Substitutions in a minibinder against a YCII-related domain-containing protein

The target is a YCII-related domain-containing protein.

Target sequence: MPLFVVTCTDNEGTVEKRLATRPKHVERLQKLDDEGKLIVAGAMPKEFGNPQAGFYGSTIIVDFESREALDAWLQEEPFLIEGIYAHIDVKPFNKAFPKE

Starting binder sequence: SEDEEEKAILEFYVDILREIKAALSRINRALHRAKREAEEEGSEDGKKLAEILQYYIDIINAIRKFIEDMMYILYARLDELTGNLEYVAYYYV

Modelled complex:
Amino acid sequence: MPLFVVTCTDNEGTVEKRLATRPKHVERLQKLDDEGKLIVAGAMPKEFGNPQAGFYGSTIIVDFESREALDAWLQEEPFLIEGIYAHIDVKPFNKAFPKE
Amino acid sequence: SEDEEEKAILEFYVDILREIKAALSRINRALHRAKREAEEEGSEDGKKLAEILQYYIDIINAIRKFIEDMMYILYARLDELTGNLEYVAYYYV
């Protein structure tokens, strides 16, 4: 199954909008996780334990049928639409560890 | 102290719940793989197997949700005891 690593970079000054938009973002990730497609997802905070200090962005490793399917899903991402993400980088990923 | 003792107990329960949830998440992914294979077979037996697997997927996800809710309660109490938001930040993405 094809895995992709998705690295998202936040625009400056978007922490309050990110926190307000987060419920819609999390709903989309929860759906993937329930479907067994989400390997890992998390925010990259500037300071652990201090969300008001802001975020560098997010990193997600996910199982999609194709790059095209993933791109379509990303186009609907609330963090992108609301201007929280400045850009999104996608690369194919080979999961070597942990072994399953 | 009483607060330090409570913190240690809560951290222990969170550690256990996290391990249980991780195992259930691995089972969930395996069940979805098996369901996909059953559907790709295209037979009536494969269709019936996929329905059975979906039933177990639903149970596993209900348990995972219950564990997430319990962990959130424990994280909220830990943040209260420590005066920061470190534990609840677990749910930020």

Nothing here rests on binding measurements; every structure and every effect is a prediction.

1. The first design combines R36H, N61Y and V93S, and is predicted to destabilize the complex relative to the start. In the starting binder, Arg36 rests against target Met1, Asn61 hydrogen-bonds to the backbone of target Asp34, and Val93 nestles among target His25, Leu29 and Gly42. The variant cannot be placed reliably on the target. Serine probably gives up nonpolar packing and tyrosine may be too bulky to replace asparagine, but their effects cannot be separated.

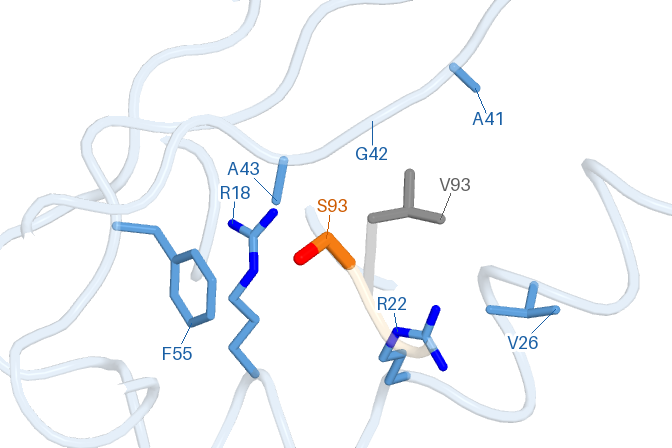
Binder substitution V93S near target Arg18, Ala41 and Gly42, with the old side chain gray, the new one orange and target residues blue. Each close-up shows one of several predicted models, with close polar atoms joined by dashes; only those that persist from model to model count as bonds in the text.

2. R64K, E86K and Y92F together are also predicted to destabilize the complex. Before the change, binder Arg64 forms salt bridges with target Asp33 and Asp34, Glu86 grazes target Gly49, and Tyr92 lies against target Leu19 and Arg22. No dependable arrangement emerges afterward. Lysine keeps arginine's charge but lacks its forked guanidinium group, which may matter when bridging neighboring carboxylates.

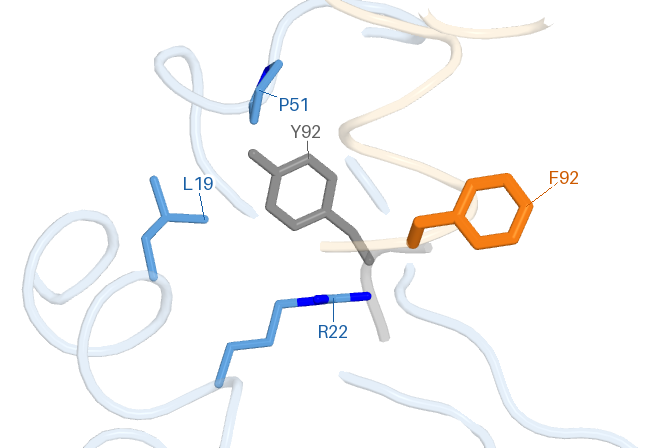
Y92F, overlaid on the earlier design's pose, with target Leu19, Arg22 and Pro51.

3. With R29S alone, the prediction is a less stable complex, so the start remains the running best. Binder Arg29 lies against target Gly36 and pairs with target Glu100, whereas the serine variant's position is uncertain. A short, neutral side chain presumably lacks the reach or charge that suits this site.

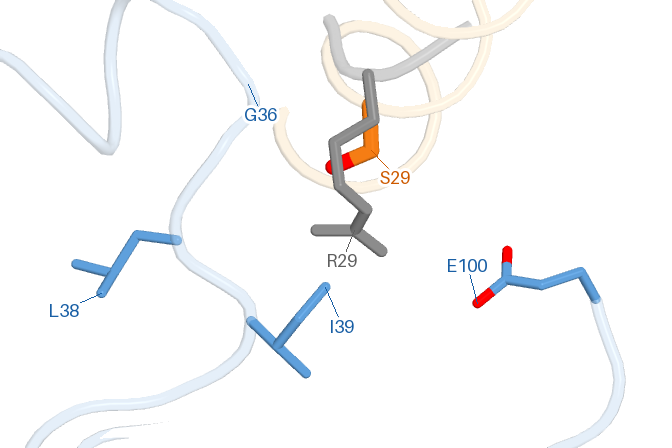
R29S with target Gly36, Leu38, Ile39 and Glu100.

4. H32N is predicted to stabilize the complex, and this design becomes the running best. Binder His32 hydrogen-bonds to the target backbone at Asp34 and Glu35. Asparagine keeps the bond to Asp34 and still rests against Glu35, while binder Tyr92 gains contact with target Phe55. Position 32 itself acquires no new partner, so the benefit may come from a compact amide letting the binder settle more comfortably.

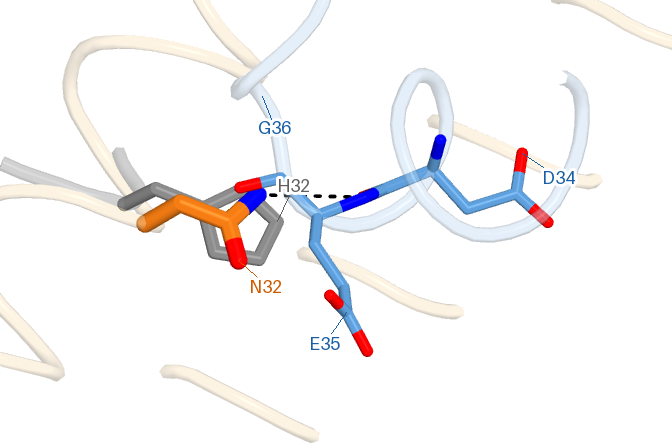
H32N beside target Asp34, Glu35 and Gly36.

5. Adding R29V, R64K and Y92E is predicted to destabilize the complex greatly. In the running best, binder Arg29 touches target Gly36, Arg64 pairs with target Asp33, and Tyr92 fits among target Leu19, Arg22, Pro51 and Phe55. The new contacts cannot be assigned with confidence. A carboxylate seems a poor replacement for a ring packed this way, although either accompanying substitution could contribute.

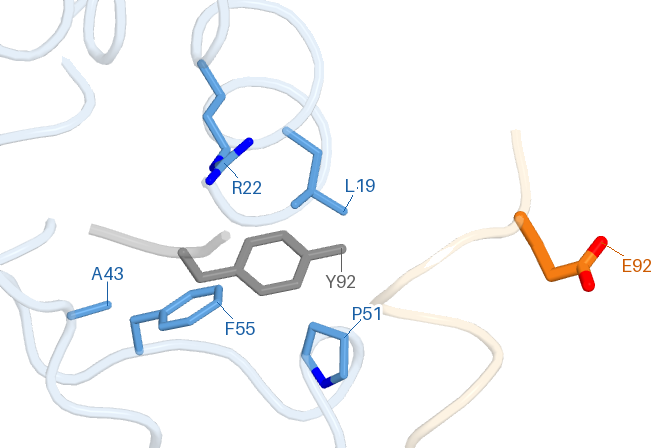
Y92E, overlaid on the earlier design's pose, among target Leu19, Arg22, Pro51 and Phe55.

6. The single substitution N32V brings a large predicted destabilization. The amide of binder Asn32 hydrogen-bonds to the backbone of target Asp34, which valine's side chain cannot do, and the variant finds no convincing placement. Since histidine and asparagine both make this bond, a hydrogen-bond donor appears important here. Valine's branching may also sit poorly in the first helix.

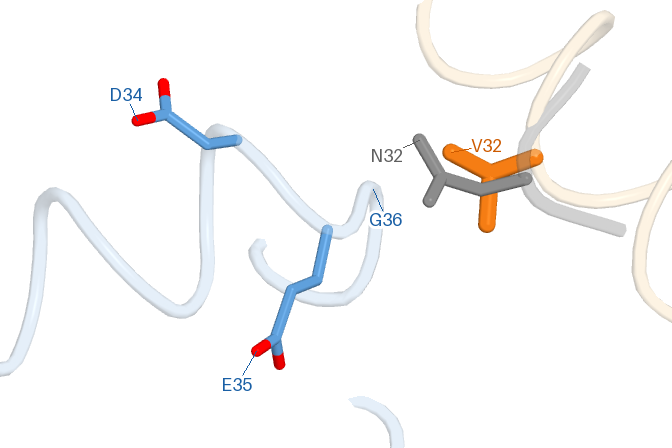
N32V beside target Asp34, Glu35 and Gly36.

7. A design carrying R36F, R64Q and V93I is predicted to destabilize the complex severely. It removes the side chains through which binder Arg36 bonds to the backbone of target Glu35 and Arg64 pairs with target Asp33. It also enlarges binder Val93, which fits against target His25, Leu29, Ala41 and Gly42. Lost polar bonds and crowding are both plausible causes, but there is no trustworthy structure to distinguish them.

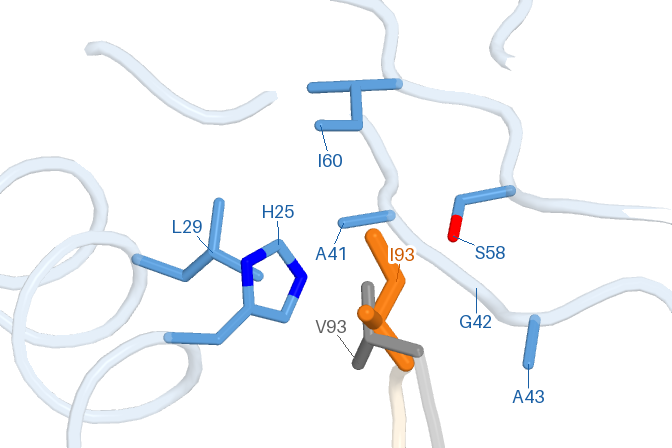
V93I among target His25, Leu29, Ala41 and Gly42.

8. R33F, V88I and Y90F leave predicted stability essentially unchanged and are not kept. Binder position 33 lies in the first helix, and positions 88 and 90 in the third. None holds a lasting contact with the target before or after, which probably explains the tolerance.

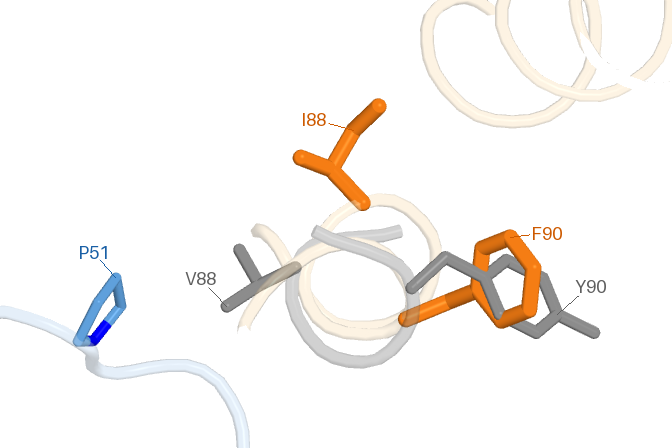
V88I and Y90F with target Pro51.

9. The combination of R29H, L85I and V88I is predicted to destabilize the complex. Binder His29 touches target Gly36 as arginine does, Ile85 rests against target Pro51 where leucine only brushes it, and position 88 stays disengaged. These contacts do not explain the loss.

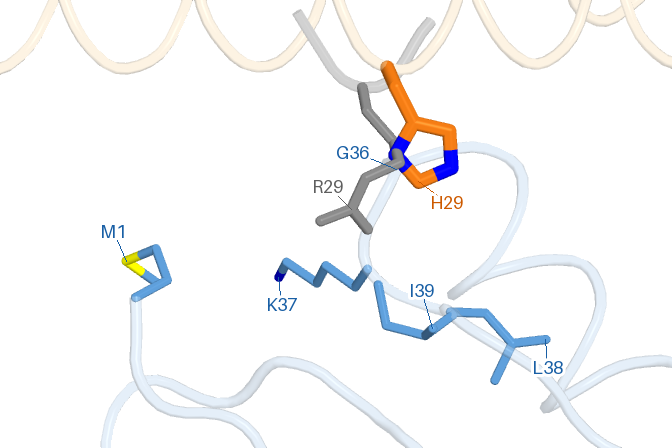
R29H near target Met1, Gly36, Lys37 and Leu38.

10. E68R, L85S and A89M are predicted to stabilize the complex, and they join H32N in the running best. Binder Glu68, in the second helix, sits near the like charge of target Asp33; arginine instead lies against target Gln30 and hydrogen-bonds to it. Binder Met89 reaches target Pro51, while Ser85 has no persistent partner. The binder shifts, losing the backbone bond from its Tyr91 to target Arg22 and the packing of its Tyr92 against target Leu19 and Pro51. Charge relief and the new contacts plausibly outweigh these losses, though no single substitution can be credited.

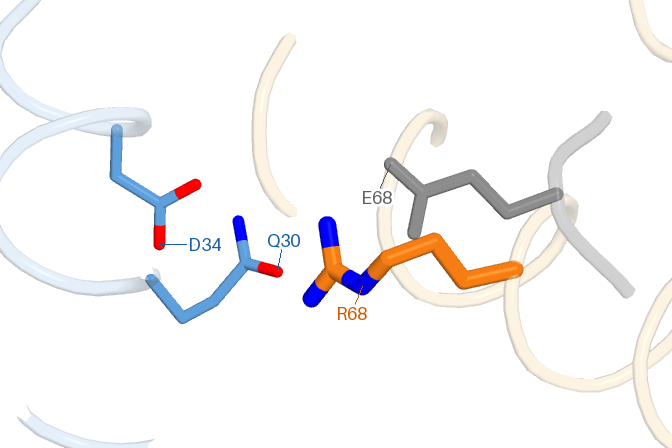
E68R with target Gln30 and Asp34.

11. Against this new running best, R64K, R68F and Y90I are predicted to be destabilizing. Binder Lys64 keeps the salt bridge to target Asp33 but not to Asp34, Phe68 loses target Gln30, and Ile90 gives up tyrosine's hydrogen bond to the backbone of target Gly49. The binder moves and finds other contacts, including a backbone bond between its Tyr92 and target Ala43, but these apparently do not repay the lost polar interactions.

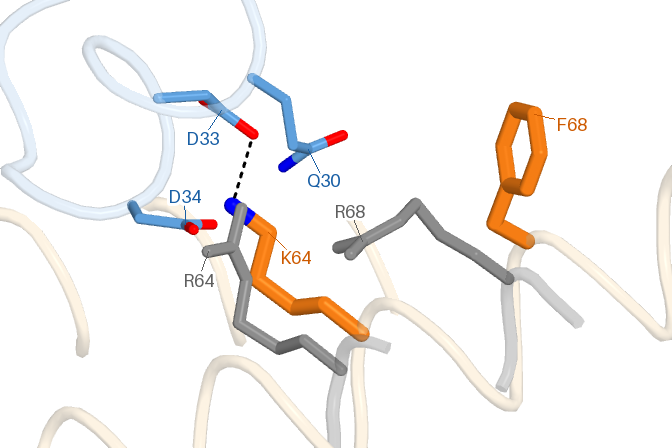
R64K and R68F with target Gln30, Asp33 and Asp34.

12. R29K makes little difference to predicted stability, and arginine stays. The contact of binder Arg29 with target Gly36 gives way to a hydrogen bond from lysine to the backbone of target Leu38. Set beside the serine of design 3, this suggests that either long, basic side chain can serve here.

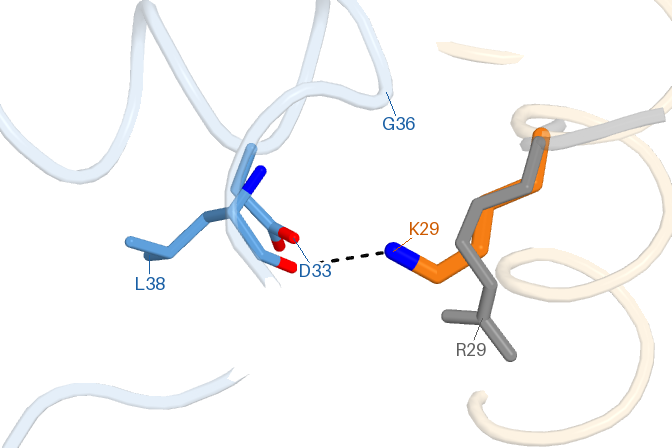
R29K near target Asp33, Gly36 and Leu38.

13. On its own, Y92E is predicted neither to stabilize nor to destabilize the complex, and it is not adopted. Binder residue 92 bonds to target Arg22 through its backbone, which glutamate does as readily as tyrosine. The ring has already lost packing in design 10, so this tolerance need not apply to the earlier arrangement tested in design 5.

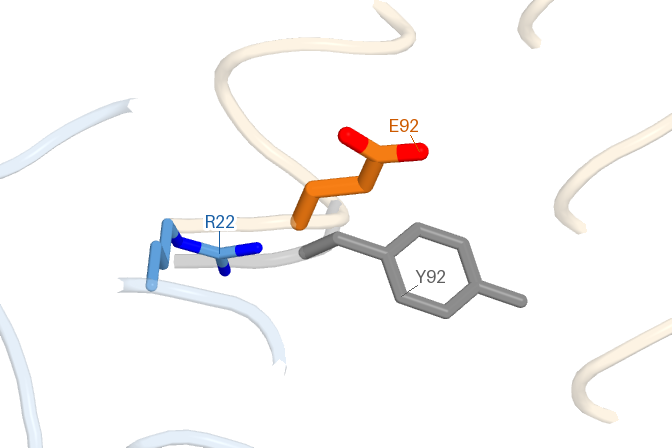
Y92E beside target Arg22.

14. When E86Y and M89Y accompany Y92E, predicted stability again stays level, and the running best stands. Binder Tyr86 and Tyr89 find no regular partners, so methionine's contact with target Pro51 disappears, and Glu92 only skims target Arg22. Binder Val93 gains contact with target His25, which may offset these losses.

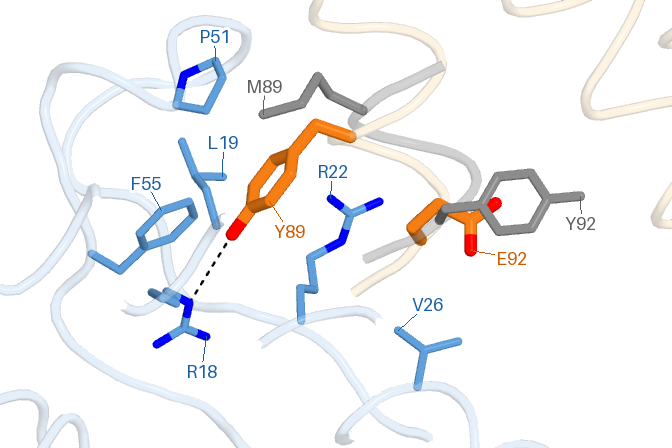
Y92E and M89Y with target Leu19, Arg22, Pro51 and Phe55.

15. The charge reversal E86K is predicted to be neutral and is set aside. Binder Glu86, in the loop before the third helix, scarcely reaches target Gly49, and lysine makes no lasting contact. Charge seems unimportant here, which hints that the loss in design 2 comes from its other substitutions, although the background differs.

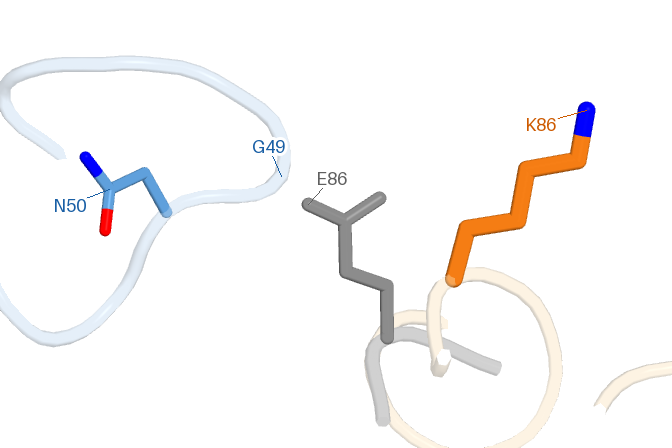
E86K near target Gly49 and Asn50.

16. R36A, R64W and R68K are predicted to destabilize the complex sharply. In the running best, binder Arg36 touches target Met1, Arg64 bridges target Asp33 and Asp34, and Arg68 bonds to target Gln30. How the variant would dock is unclear. Bulky, uncharged tryptophan cannot form the salt bridges, making it a likely contributor, but its effect is not isolated.

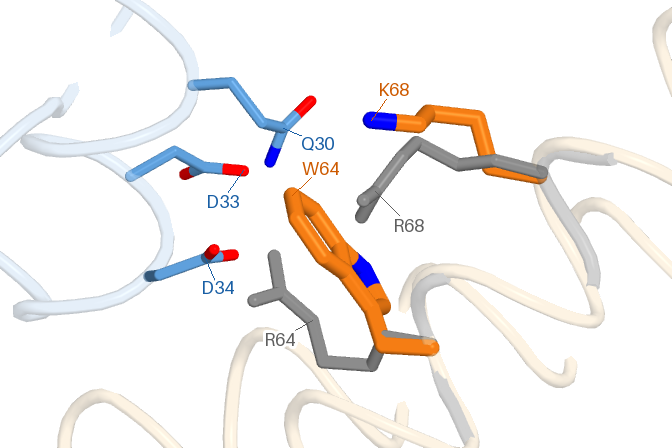
R64W and R68K, overlaid on the earlier design's pose, with target Gln30, Asp33 and Asp34.

17. V14A has no appreciable predicted effect on the complex and is not carried forward. Neither valine nor alanine at this position in the binder's first helix engages the target, so trimming the side chain presumably costs the interface nothing.

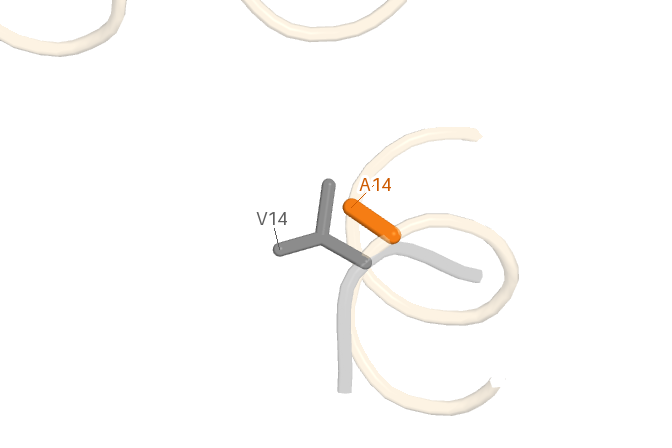
V14A, with no target residue close enough to be drawn.

18. For N28D, R29Y and E86F together, the prediction is strong destabilization. Binder Asn28 hydrogen-bonds to the backbone of target Asp33 and Asp34, Arg29 lies against target Gly36, and Glu86 brushes target Gly49. The variant yields no reliable geometry. Aspartate lacks the amide's donor group and brings negative charge to an acidic stretch, a plausible penalty, though the aromatic substitutions may share responsibility.

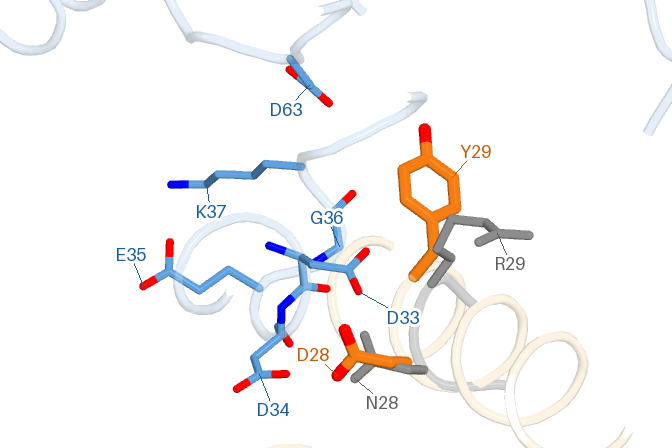
R29Y and N28D, overlaid on the earlier design's pose, with target Asp33, Asp34, Glu35 and Gly36.

19. E86F, Y90R and Y91F are predicted to stabilize the complex greatly, giving a new running best. Binder Phe86 lies against target Phe48 and Gly49, where glutamate hardly makes contact. Binder Arg90 loses tyrosine's bond to target Gly49, while the backbone of Phe91 bonds to target Arg22. As the binder shifts, its Ser85 gains a backbone bond with target Gly49 and contact with target Pro51, and its Met89 reaches target Pro45. Aromatic packing may help seat the binder on this target loop, but E86F also occurs in design 18, and the gain belongs to the combination.

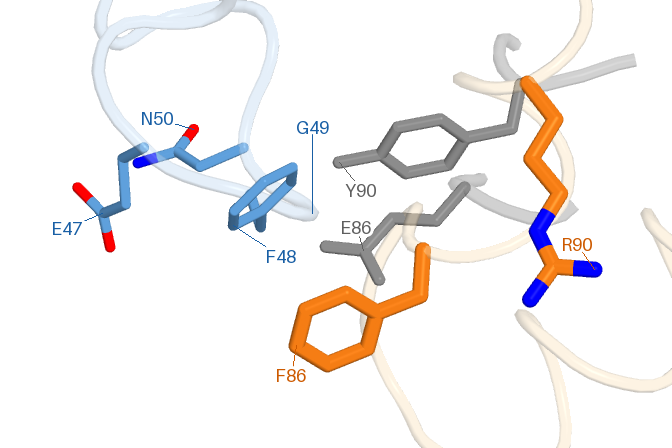
Y90R and E86F with target Glu47, Phe48, Gly49 and Asn50.

Design 19 is the best overall, carrying H32N, E68R, L85S, E86F, A89M, Y90R and Y91F. Its complex is predicted to be far more stable than the starting one, and its interface is modelled with confidence.

Final binder sequence: SEDEEEKAILEFYVDILREIKAALSRINRALNRAKREAEEEGSEDGKKLAEILQYYIDIINAIRKFIRDMMYILYARLDELTGNSFYVMRFYV

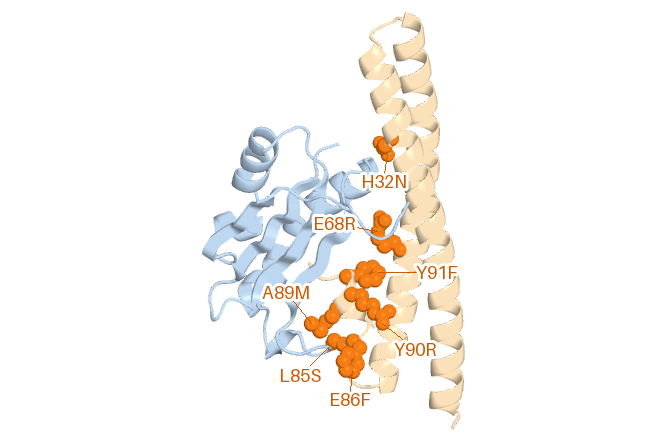
The whole final complex, with the target pale blue, the binder pale orange and side chains that differ from the start as orange spheres.

The predictions favor a binder that meets the acidic helix end around target Asp33, Asp34 and Glu35 with hydrogen-bond donors and positive charge. Asparagines at binder positions 28, 32 and 61 bond to the target backbone, Arg64 pairs with the target aspartates, and Arg68 reaches target Gln30. Single substitutions give the clearest support for a compact amide at binder position 32 and a long, basic side chain at 29. The other preferences are inferred from contacts and grouped changes.

At the binder's C-terminal end, the predictions favor nonpolar packing supported by backbone hydrogen bonds. Binder Ser85, an aromatic ring at 86 and a flexible methionine at 89 cover the target loop from Pro45 to Phe55. The backbone of binder residues 91 to 93 bonds to target Arg22, Ala43, Arg18 and His25, while the small, nonpolar Val93 fits against target Leu29, Ala41 and Gly42. Binder Tyr92 lies among target Leu19, Arg22, Pro51 and Phe55 in the final complex, although its ring is dispensable in an earlier arrangement.

The predictions argue against serine at binder position 29 and valine at 32 and, less directly, against acidic residues at 28 or 68. Every design that replaces binder Arg64 or Val93 is also predicted to lose stability, though always alongside other changes. Substitutions confined to positions that do not engage the target offer little predicted gain.